# Reading a minibinder interface on phosphoglycolate phosphatase

The surface in question, on a phosphoglycolate phosphatase from Bacteroidales, is a largely hydrophobic patch where a helix, some neighbouring strands and the N-terminus come together. A 90-residue minibinder covers it with the face of a β-sheet.

Target: MNLKLIITDFDGTLVNTFEANYQAYAEAFTQCDRKLTRDSYRQCFGYRYDDFMRAVGVDDADVRQRIRKIKGEVYPSYFEYLQSNEPLINFIRAFHRGGGKTAIASTARRLNLVNTLRYLHLTELFDCILAGEDVTHGKPNPEIYLKVMERMEVSARQTLIFEDSEVGFEAAEASGVQCVKINQAFYGY

Starting binder: MFDSGGARYRVRLEEDDKDFDVALYRRDGVIEADVRNSDGDDQRVLRVPSAPDDDDDDEDIIEVFVLAKDSDGDIWLLRLKVNLNDIPDR

The predicted pose of the binder on its target:
């Protein structure tokens, strides 16, 4: 296929953020007199924030807000746990150097996304970066992918999406774009 | 330079009238590709890891994605199903 745009998801696709996220949330929960186990977090990985909070029994809106705030504050302290998908990064870099357009479409909070990209020296690799605040509807809704294609002025038939999650696969299918599935075995999970 | 010692594949995109020669090899545990288009232009690209083919009982069959640039500067995605055991170390 004649390819003009690559869009990648971030968490679990371009970068394995599980451990960094878990450690940051575990600290945030502890500061709010609660406990988050690794197994509980694994079961909720990829949930929207309110679904995550409901699943782990945090119903108080003020506690949810504090956990989110603290997590954002401590998250950079755990960036040493980030694991980059170097083969995918090098593939995207080769495409970008060849004149292809590159984008991130992530449901993550913008601040967290920008900070991780800066830490990993990946910010300049991407022509377009959309975060959770850029959309009304999260995956599996295709909105975020449609917005990237609109901004980049590239059609679905010339676009490729990299994703690792079922909701991400559904969003890609609904957008009409071919999707490459990144499995967790790549990261050793 | 095209690595003739790699696992060799010819990829034809009939609808677009494009031909590519692909050589796959392993370096430091990563599958890499050398590509030559019909005009003899060489390009080196990297494989993206993907899940095994769901319809294949053999875990050694993998899907490899290769970026190939033609003489007009257009970039083409090539998709190959290959046996991992056929890909030599380099």
């Amino acid at each position: 296929m004649n390819l003009k745009l690559i869009i990648t998801d971030f968490d679990g696709t371009l970068v394995n953020t599980f451990e960094a996220n878990y450690q940051a949330y575990a600290e945030a929960f502890t500061q709010c007199d609660r406990k988050l186990t690794r197994d509980s977090y694994r079961q909720c990985f990829g949930y929207r924030y309110d679904d995550f909070m409901r699943a782990v029994g945090v119903d108080d809106a003020d506690v949810r807000q504090r956990i989110r705030k603290i997590k954002g504050e401590v998250y950079p302290s755990y960036f040493e746990y980030l694991q980059s998908n170097e083969p995918l990064i090098n593939f995207i870099r080769a495409f970008h150097r060849g004149g292809g357009k590159t984008a991130i479409a992530s449901t993550a909070r913008r601040l967290n996304l920008v900070n991780t990209l800066r830490y990993l020296h990946l910010t300049e690799l991407f022509d377009c970066i959309l975060a959770g605040e850029d959309v009304t509807h999260g995956k599996p809704n295709p909105e975020i992918y449609l917005k990237v294609m609109e901004r980049m002025e590239v059609s679905a038939r010339q676009t490729l999406i990299f994703e690792d999650s079922e909701v991400g696969f559904e969003a890609a299918e609904a957008s009409g774009v071919q999707c490459v599935k990144i499995n967790q075995a790549f990261y050793g999970y | 330079m095209f690595d003739s010692g790699g696992a060799r594949y010819r990829v034809r995109l009939e609808e677009d009238d494009k031909d590519f020669d692909v050589a796959l090899y392993r370096r430091d545990g990563v599958i890499e590709a050398d590509v030559r288009n019909s005009d003899g232009d060489d390009q080196r690209v990297l494989r993206v890891p993907s899940a095994p083919d769901d319809d294949d009982d053999d875990e050694d069959i993998i899907e490899v994605f290769v970026l190939a640039k033609d003489s007009d500067g257009d970039i083409w995605l090539l998709r190959l199903k290959v046996n991992l055991n056929d890909i030599p170390d380099r």

At the outset, binder V48, F65 and L67 surround F91 on the target helix, and L67 also reaches target F95. Binder I75 and L77 make backbone hydrogen bonds to target L3 and M1, respectively. Every mutation below is on the binder.

All structures and outcomes here are computed predictions, with no experimental check.

## Round 1: V48L and W76F

Swapped into the starting design, V48L and W76F boost predicted binding. On strand 5, V48 touches target L88 and F91; the longer leucine keeps both and adds P87 and F162. On strand 7, W76 covers target M1 and N2, while phenylalanine touches just N2.

Better filling of a hydrophobic hollow by L48 is a plausible explanation, though this round cannot separate the two mutations. Both carry forward.

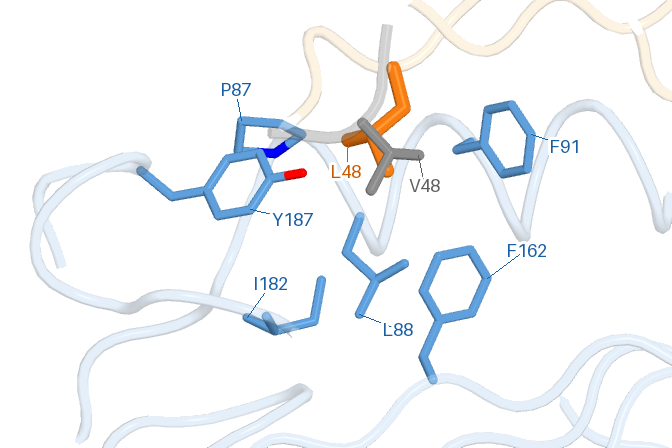
V48L beside target P87, L88, F91 and F162, with the old side chain gray, the new one orange and target residues blue. In every panel, a dashed line is a polar contact in that particular model; the description keeps to bonds found in a majority of the models.

## Round 2: L48K and L67N

The L48K/L67N variant, built from the best design so far, is the weaker predicted binder. L48 leaves its hydrophobic hollow, and L67, on strand 6, gives up target F91, A94 and F95. The binder adopts a different pose, with K48 forming a salt bridge to target E80, and N67 touching P76 and hydrogen bonding to S77 on the target.

Burying a charge and an amide against nonpolar residues is costly, which probably explains the move. Neither mutation is kept.

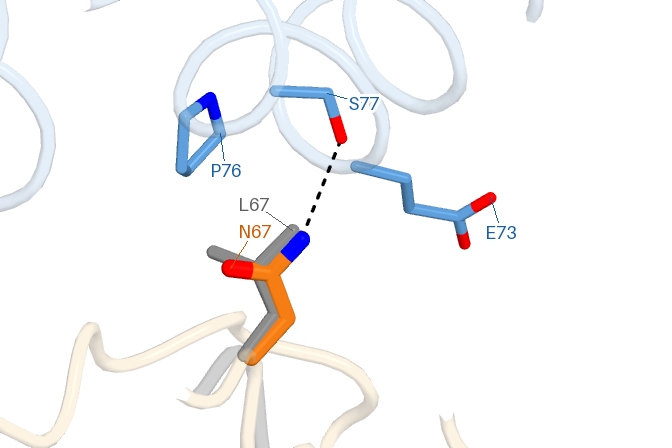
L67N near target E73, P76 and S77, with the old binder laid onto the new pose.

## Round 3: A51I and L77M

With A51I and L77M, the binder is expected to hold the target more loosely. A51, in a loop, only grazes target F186, whereas L77, on strand 7, lies against M1 and L160 of the target. The variant has no reliable placement, so there are no new contacts to read and no way to divide the blame here. Both are dropped.

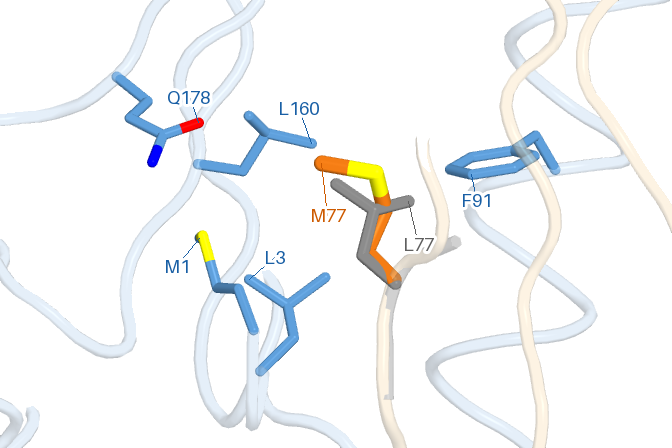
L77M with target M1, L3, F91, L160 and Q178.

## Round 4: L67D

It would seem that L67D leaves predicted affinity far lower. Leucine nestles against target F91, A94 and F95, and with aspartate the complex cannot be modelled with confidence. A carboxylate there would likely have to shed its water with no positive partner to compensate. L67 stays.

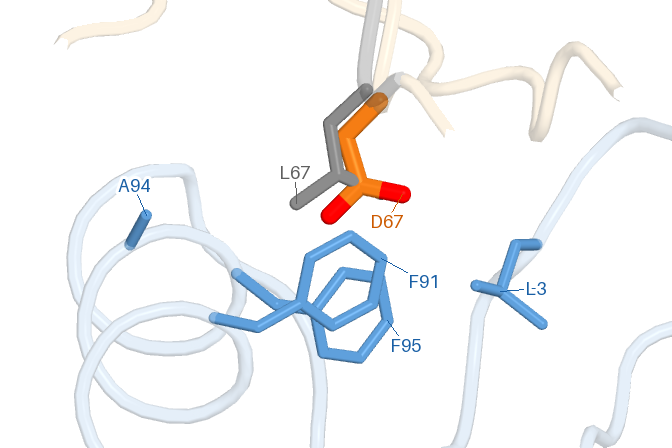
L67D near target L3, F91, A94 and F95, with the variant laid onto the earlier design's pose.

## Round 5: F76L and L77F

Introducing F76L and L77F into the best design so far impairs predicted binding. L76 touches target N2, just as phenylalanine does. F77 preserves the backbone bond to target M1 and the packing on M1 and L160, and adds L3 and F91. Nearby, binder D74 picks up target N2, but the backbone of binder I75 loses its hydrogen bond to that residue.

The larger ring may nudge the strand out of position, although F76L could also contribute. Both mutations are left behind.

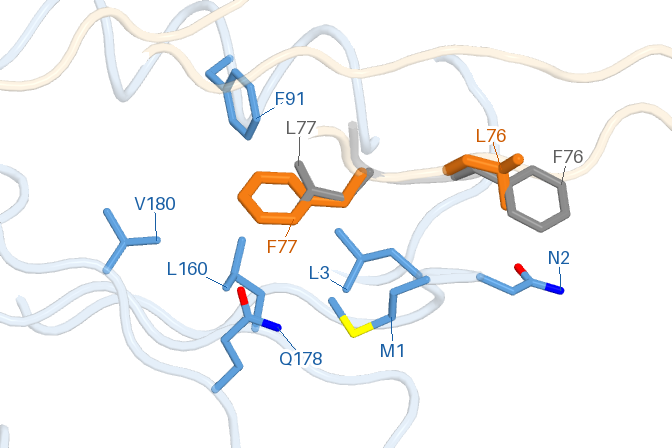
L77F and F76L with target M1, N2, L3, F91 and L160.

## Round 6: L77W

The L77W variant is predicted to be a weaker binder than the best design so far. Tryptophan retains leucine's contacts and extends to target L3 and V180, but binder R79 loses its hydrogen bond to target Q178.

As in round 5, an aromatic at 77 touches more of the target while a neighbouring hydrogen bond disappears, which suggests that the bulk is awkward to fit. Leucine is retained.

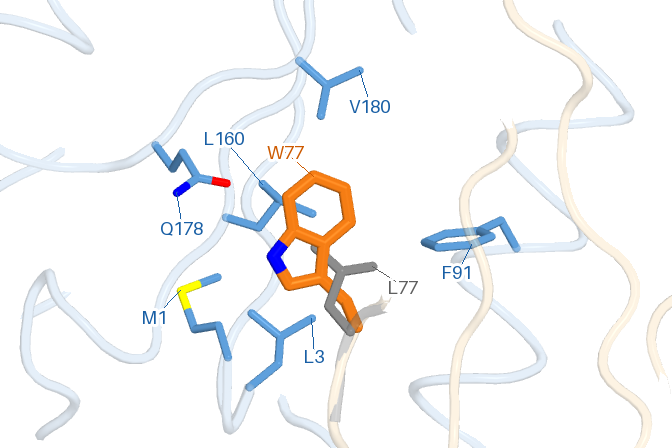
L77W among target M1, L3, L160, Q178 and V180.

## Round 7: L77Q

As for L77Q, it binds far more loosely in the prediction, and no dependable pose emerges. Glutamine is not much bigger than leucine, but it would bring a polar amide to the spot between target M1 and L160. That is probably a poor match for such greasy neighbours, and it is not adopted.

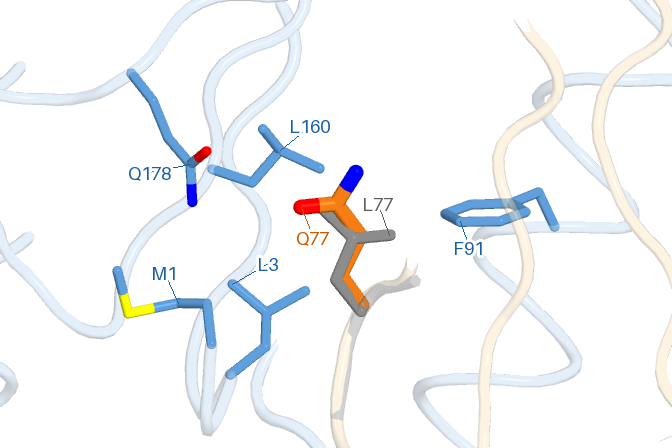
L77Q with target M1, L3, F91, L160 and Q178.

## Round 8: L77M

On its own, L77M appears to leave computed affinity much lower. As in round 3, the binder's placement is uncertain, and this time A51I is not involved.

Methionine is hydrophobic, so polarity cannot be the whole story at 77. Perhaps leucine's compact, branched shape fits against target M1 and L160 in a way that flexible chains and large rings do not. L77 remains.

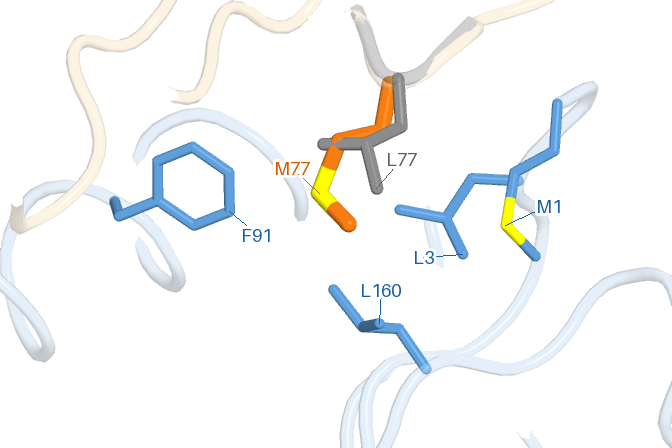
L77M near target M1, L3, F91 and L160, with the variant laid onto the earlier design's pose.

## Round 9: F76V

Placed in the best design so far, F76V weakens predicted binding. Phenylalanine rests on target N2, and the valine variant has no trustworthy pose. That modest contact hardly explains the result. Since 76 sits between the binder residues that pair with the target backbone, a larger side chain may help steady that stretch. F76 is kept.

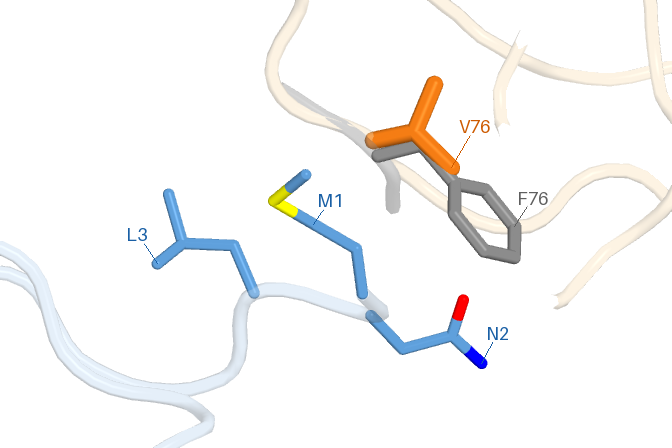
F76V beside target M1, N2 and L3.

## Round 10: R10S and L46I

Built from the best design so far, the R10S/L46I variant is the stronger predicted binder. Position 10, on strand 1, has no consistent target contact with either residue. In the loop at 46, leucine touches target A94, whereas isoleucine meets L88, F91 and F162. Binder R44 takes over the A94 contact, and binder L48 loses target F91.

The rearrangement may cover the hydrophobic patch better, but an indirect effect of R10S cannot be excluded. Both carry forward.

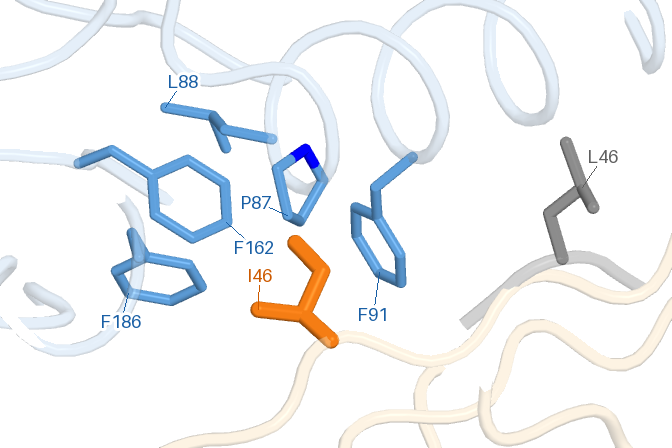
L46I near target L88, F91 and F162, with the old binder laid onto the new pose.

## Round 11: D16V and F65R

With D16V and F65R, the binder is expected to grip far more loosely. D16, in a loop, touches target M1, and F65, on strand 6, lies against target F91 and V180. The variant cannot be placed with any certainty.

Trading an aromatic ring for a charge on that nonpolar surface is the likelier culprit, though neither mutation is tested alone. Both are discarded.

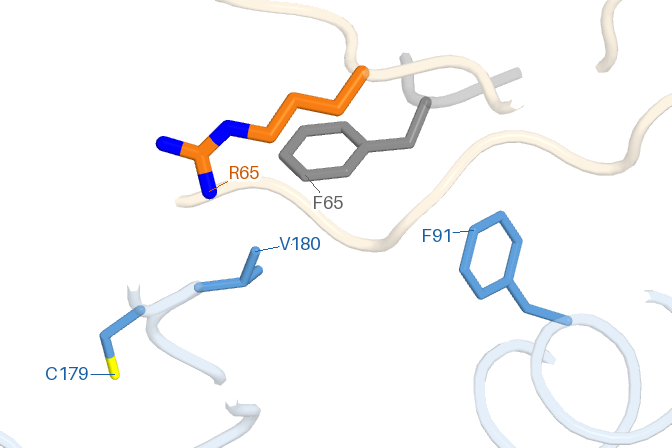
F65R near target F91, C179 and V180.

## Round 12: R26V

R26V seems to leave predicted affinity higher. Neither arginine nor valine at this strand 2 position makes lasting contact with the target, yet the interface shifts. Binder L48 gains target P87 and F91, and binder I46 replaces R44 against target A94.

Valine favors β-strands and might firm up the binder's sheet, but the contacts do not establish a cause. V26 joins the best design so far.

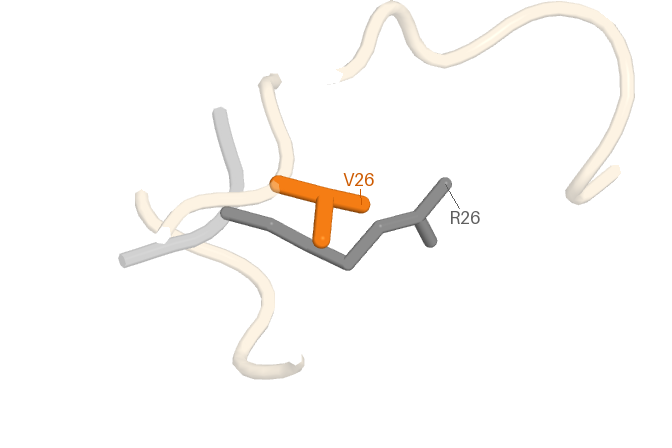
R26V, with no target residue close enough to be drawn.

## Round 13: R47V

Swapping in R47V strengthens modelled binding. This loop residue only brushes target F91, before and after, and binder I46 loses its own contact with F91. The contacts therefore do not account for the gain; possibly valine steadies the approach to strand 5. The mutation carries forward.

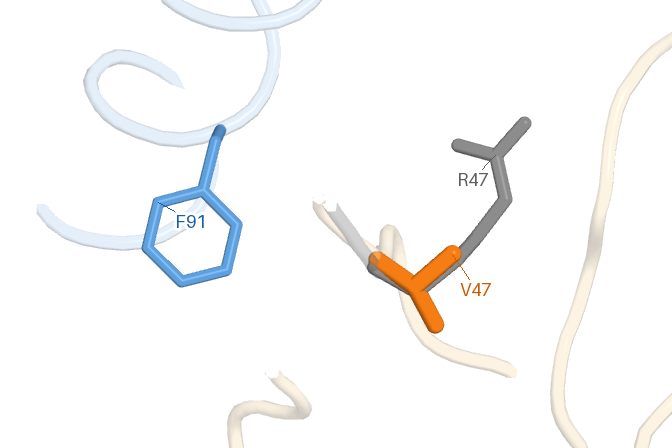
R47V beside target F91.

## Round 14: I46M

The I46M variant is predicted to be neither appreciably stronger nor weaker than the best design so far. Isoleucine now sits on target N90 and A94, while methionine merely skims N90, F91 and A94. Binder L67 also loses target A94. Close packing at this spot seems dispensable, but with nothing gained, I46 stays.

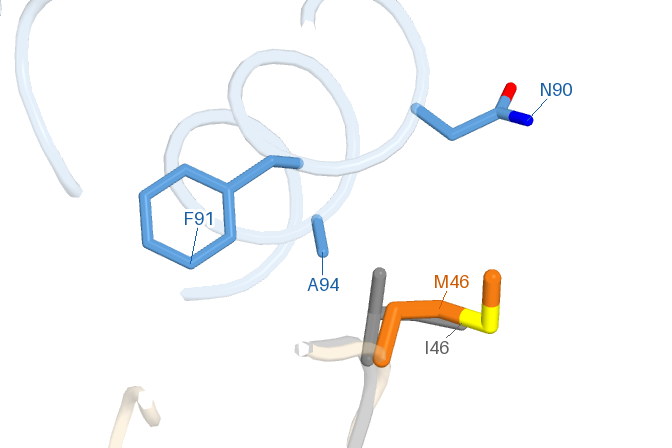
I46M near target N90, F91 and A94.

## Round 15: L48V

L48V, which restores the starting residue, is computed to bind far more loosely. Leucine touches target P87, L88, F91, F162 and Y187; valine keeps all but P87. Binder D16 also loses target M1 and binder I46 loses target A94, while binder P49 and L77 gain target Y187 and M1, respectively.

This isolates position 48 and supports the reading of round 1: leucine's extra reach probably fills the hollow and helps seat the whole binder. L48 is retained.

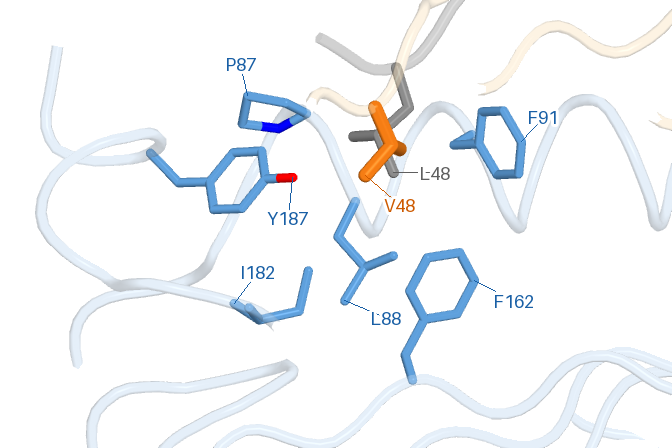
L48V among target P87, L88, F91, F162 and Y187.

## Round 16: D16E and L67F

Together, D16E and L67F appear to leave predicted affinity lower. D16 rests on target M1, whereas glutamate makes only glancing contact with M1 and N2. F67 keeps target F91 and F95 but trades A94 for I6, and binder L77 gains packing on target M1.

The ring may be too bulky for the space leucine occupies, or the looser contact at 16 may matter. Neither mutation is taken up.

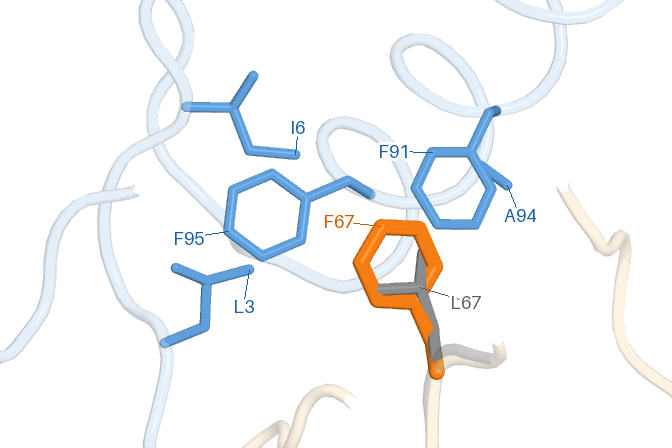
L67F with target L3, I6, F91, A94 and F95.

## Round 17: L48M and I62V

Introduced into the best design so far, L48M and I62V reduce predicted binding. M48 keeps target P87, L88, F91 and F162 but loses Y187. On strand 6, I62 touches target F186, and the shorter valine has no regular contact.

Each mutation gives up an aromatic partner near the target's C-terminus, so either could be responsible. Both are dropped.

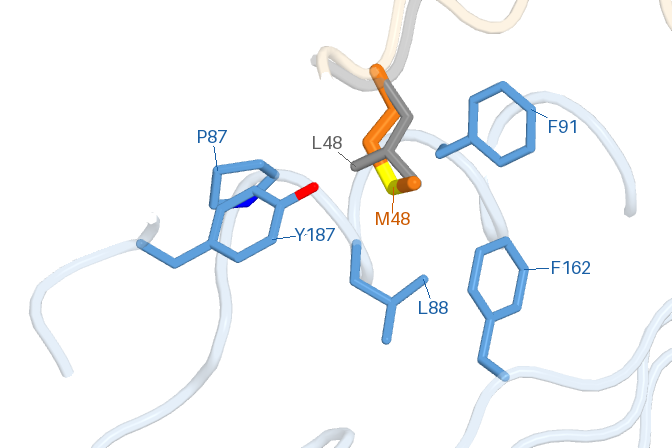
L48M among target P87, L88, F91, F162 and Y187.

## What this target wants from a binder

The best design overall comes from round 13 and carries R10S, R26V, L46I, R47V, V48L and W76F. It is predicted to bind far better than the starting design, with a confidently modelled interface.

Final binder: MFDSGGARYSVRLEEDDKDFDVALYVRDGVIEADVRNSDGDDQRVIVLPSAPDDDDDDEDIIEVFVLAKDSDGDIFLLRLKVNLNDIPDR

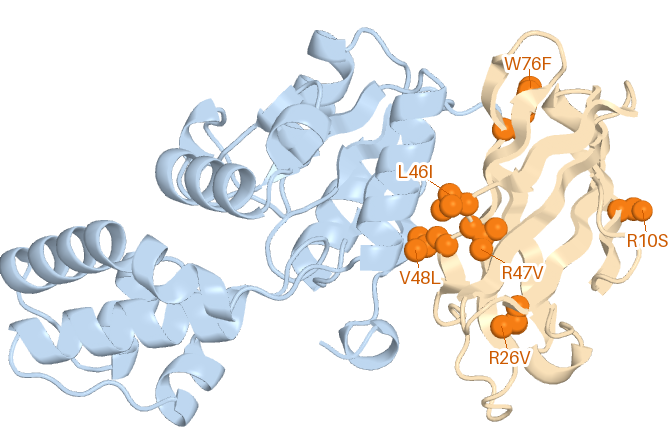
The whole final complex, with the target pale blue, the binder pale orange and side chains that differ from the start as orange spheres.

The predictions favor well-fitted hydrophobic side chains around target F91. Binder L48 fills the hollow formed with target P87, L88, F162 and Y187, and shortening it to valine is very costly. Binder F65 covers target F91 and V180, and L67 covers F91, A94 and F95. At the edge, binder P49, A51 and I62 meet target F186.

They also favor backbone pairing with the target's N-terminus, through binder I75 and L77. Leucine outperforms every replacement tried at 77, and phenylalanine beats valine at 76. Position 46 accepts isoleucine or methionine, and valine is preferred to arginine at 26 and 47, apparently for indirect reasons.

The predictions argue against charged or polar side chains at 48, 65, 67 and 77, with the clearest evidence at 67 and 77, where single mutations test the point. They also argue against adding bulk just to touch more surface: at 77, a compact leucine does better than a ring that reaches further.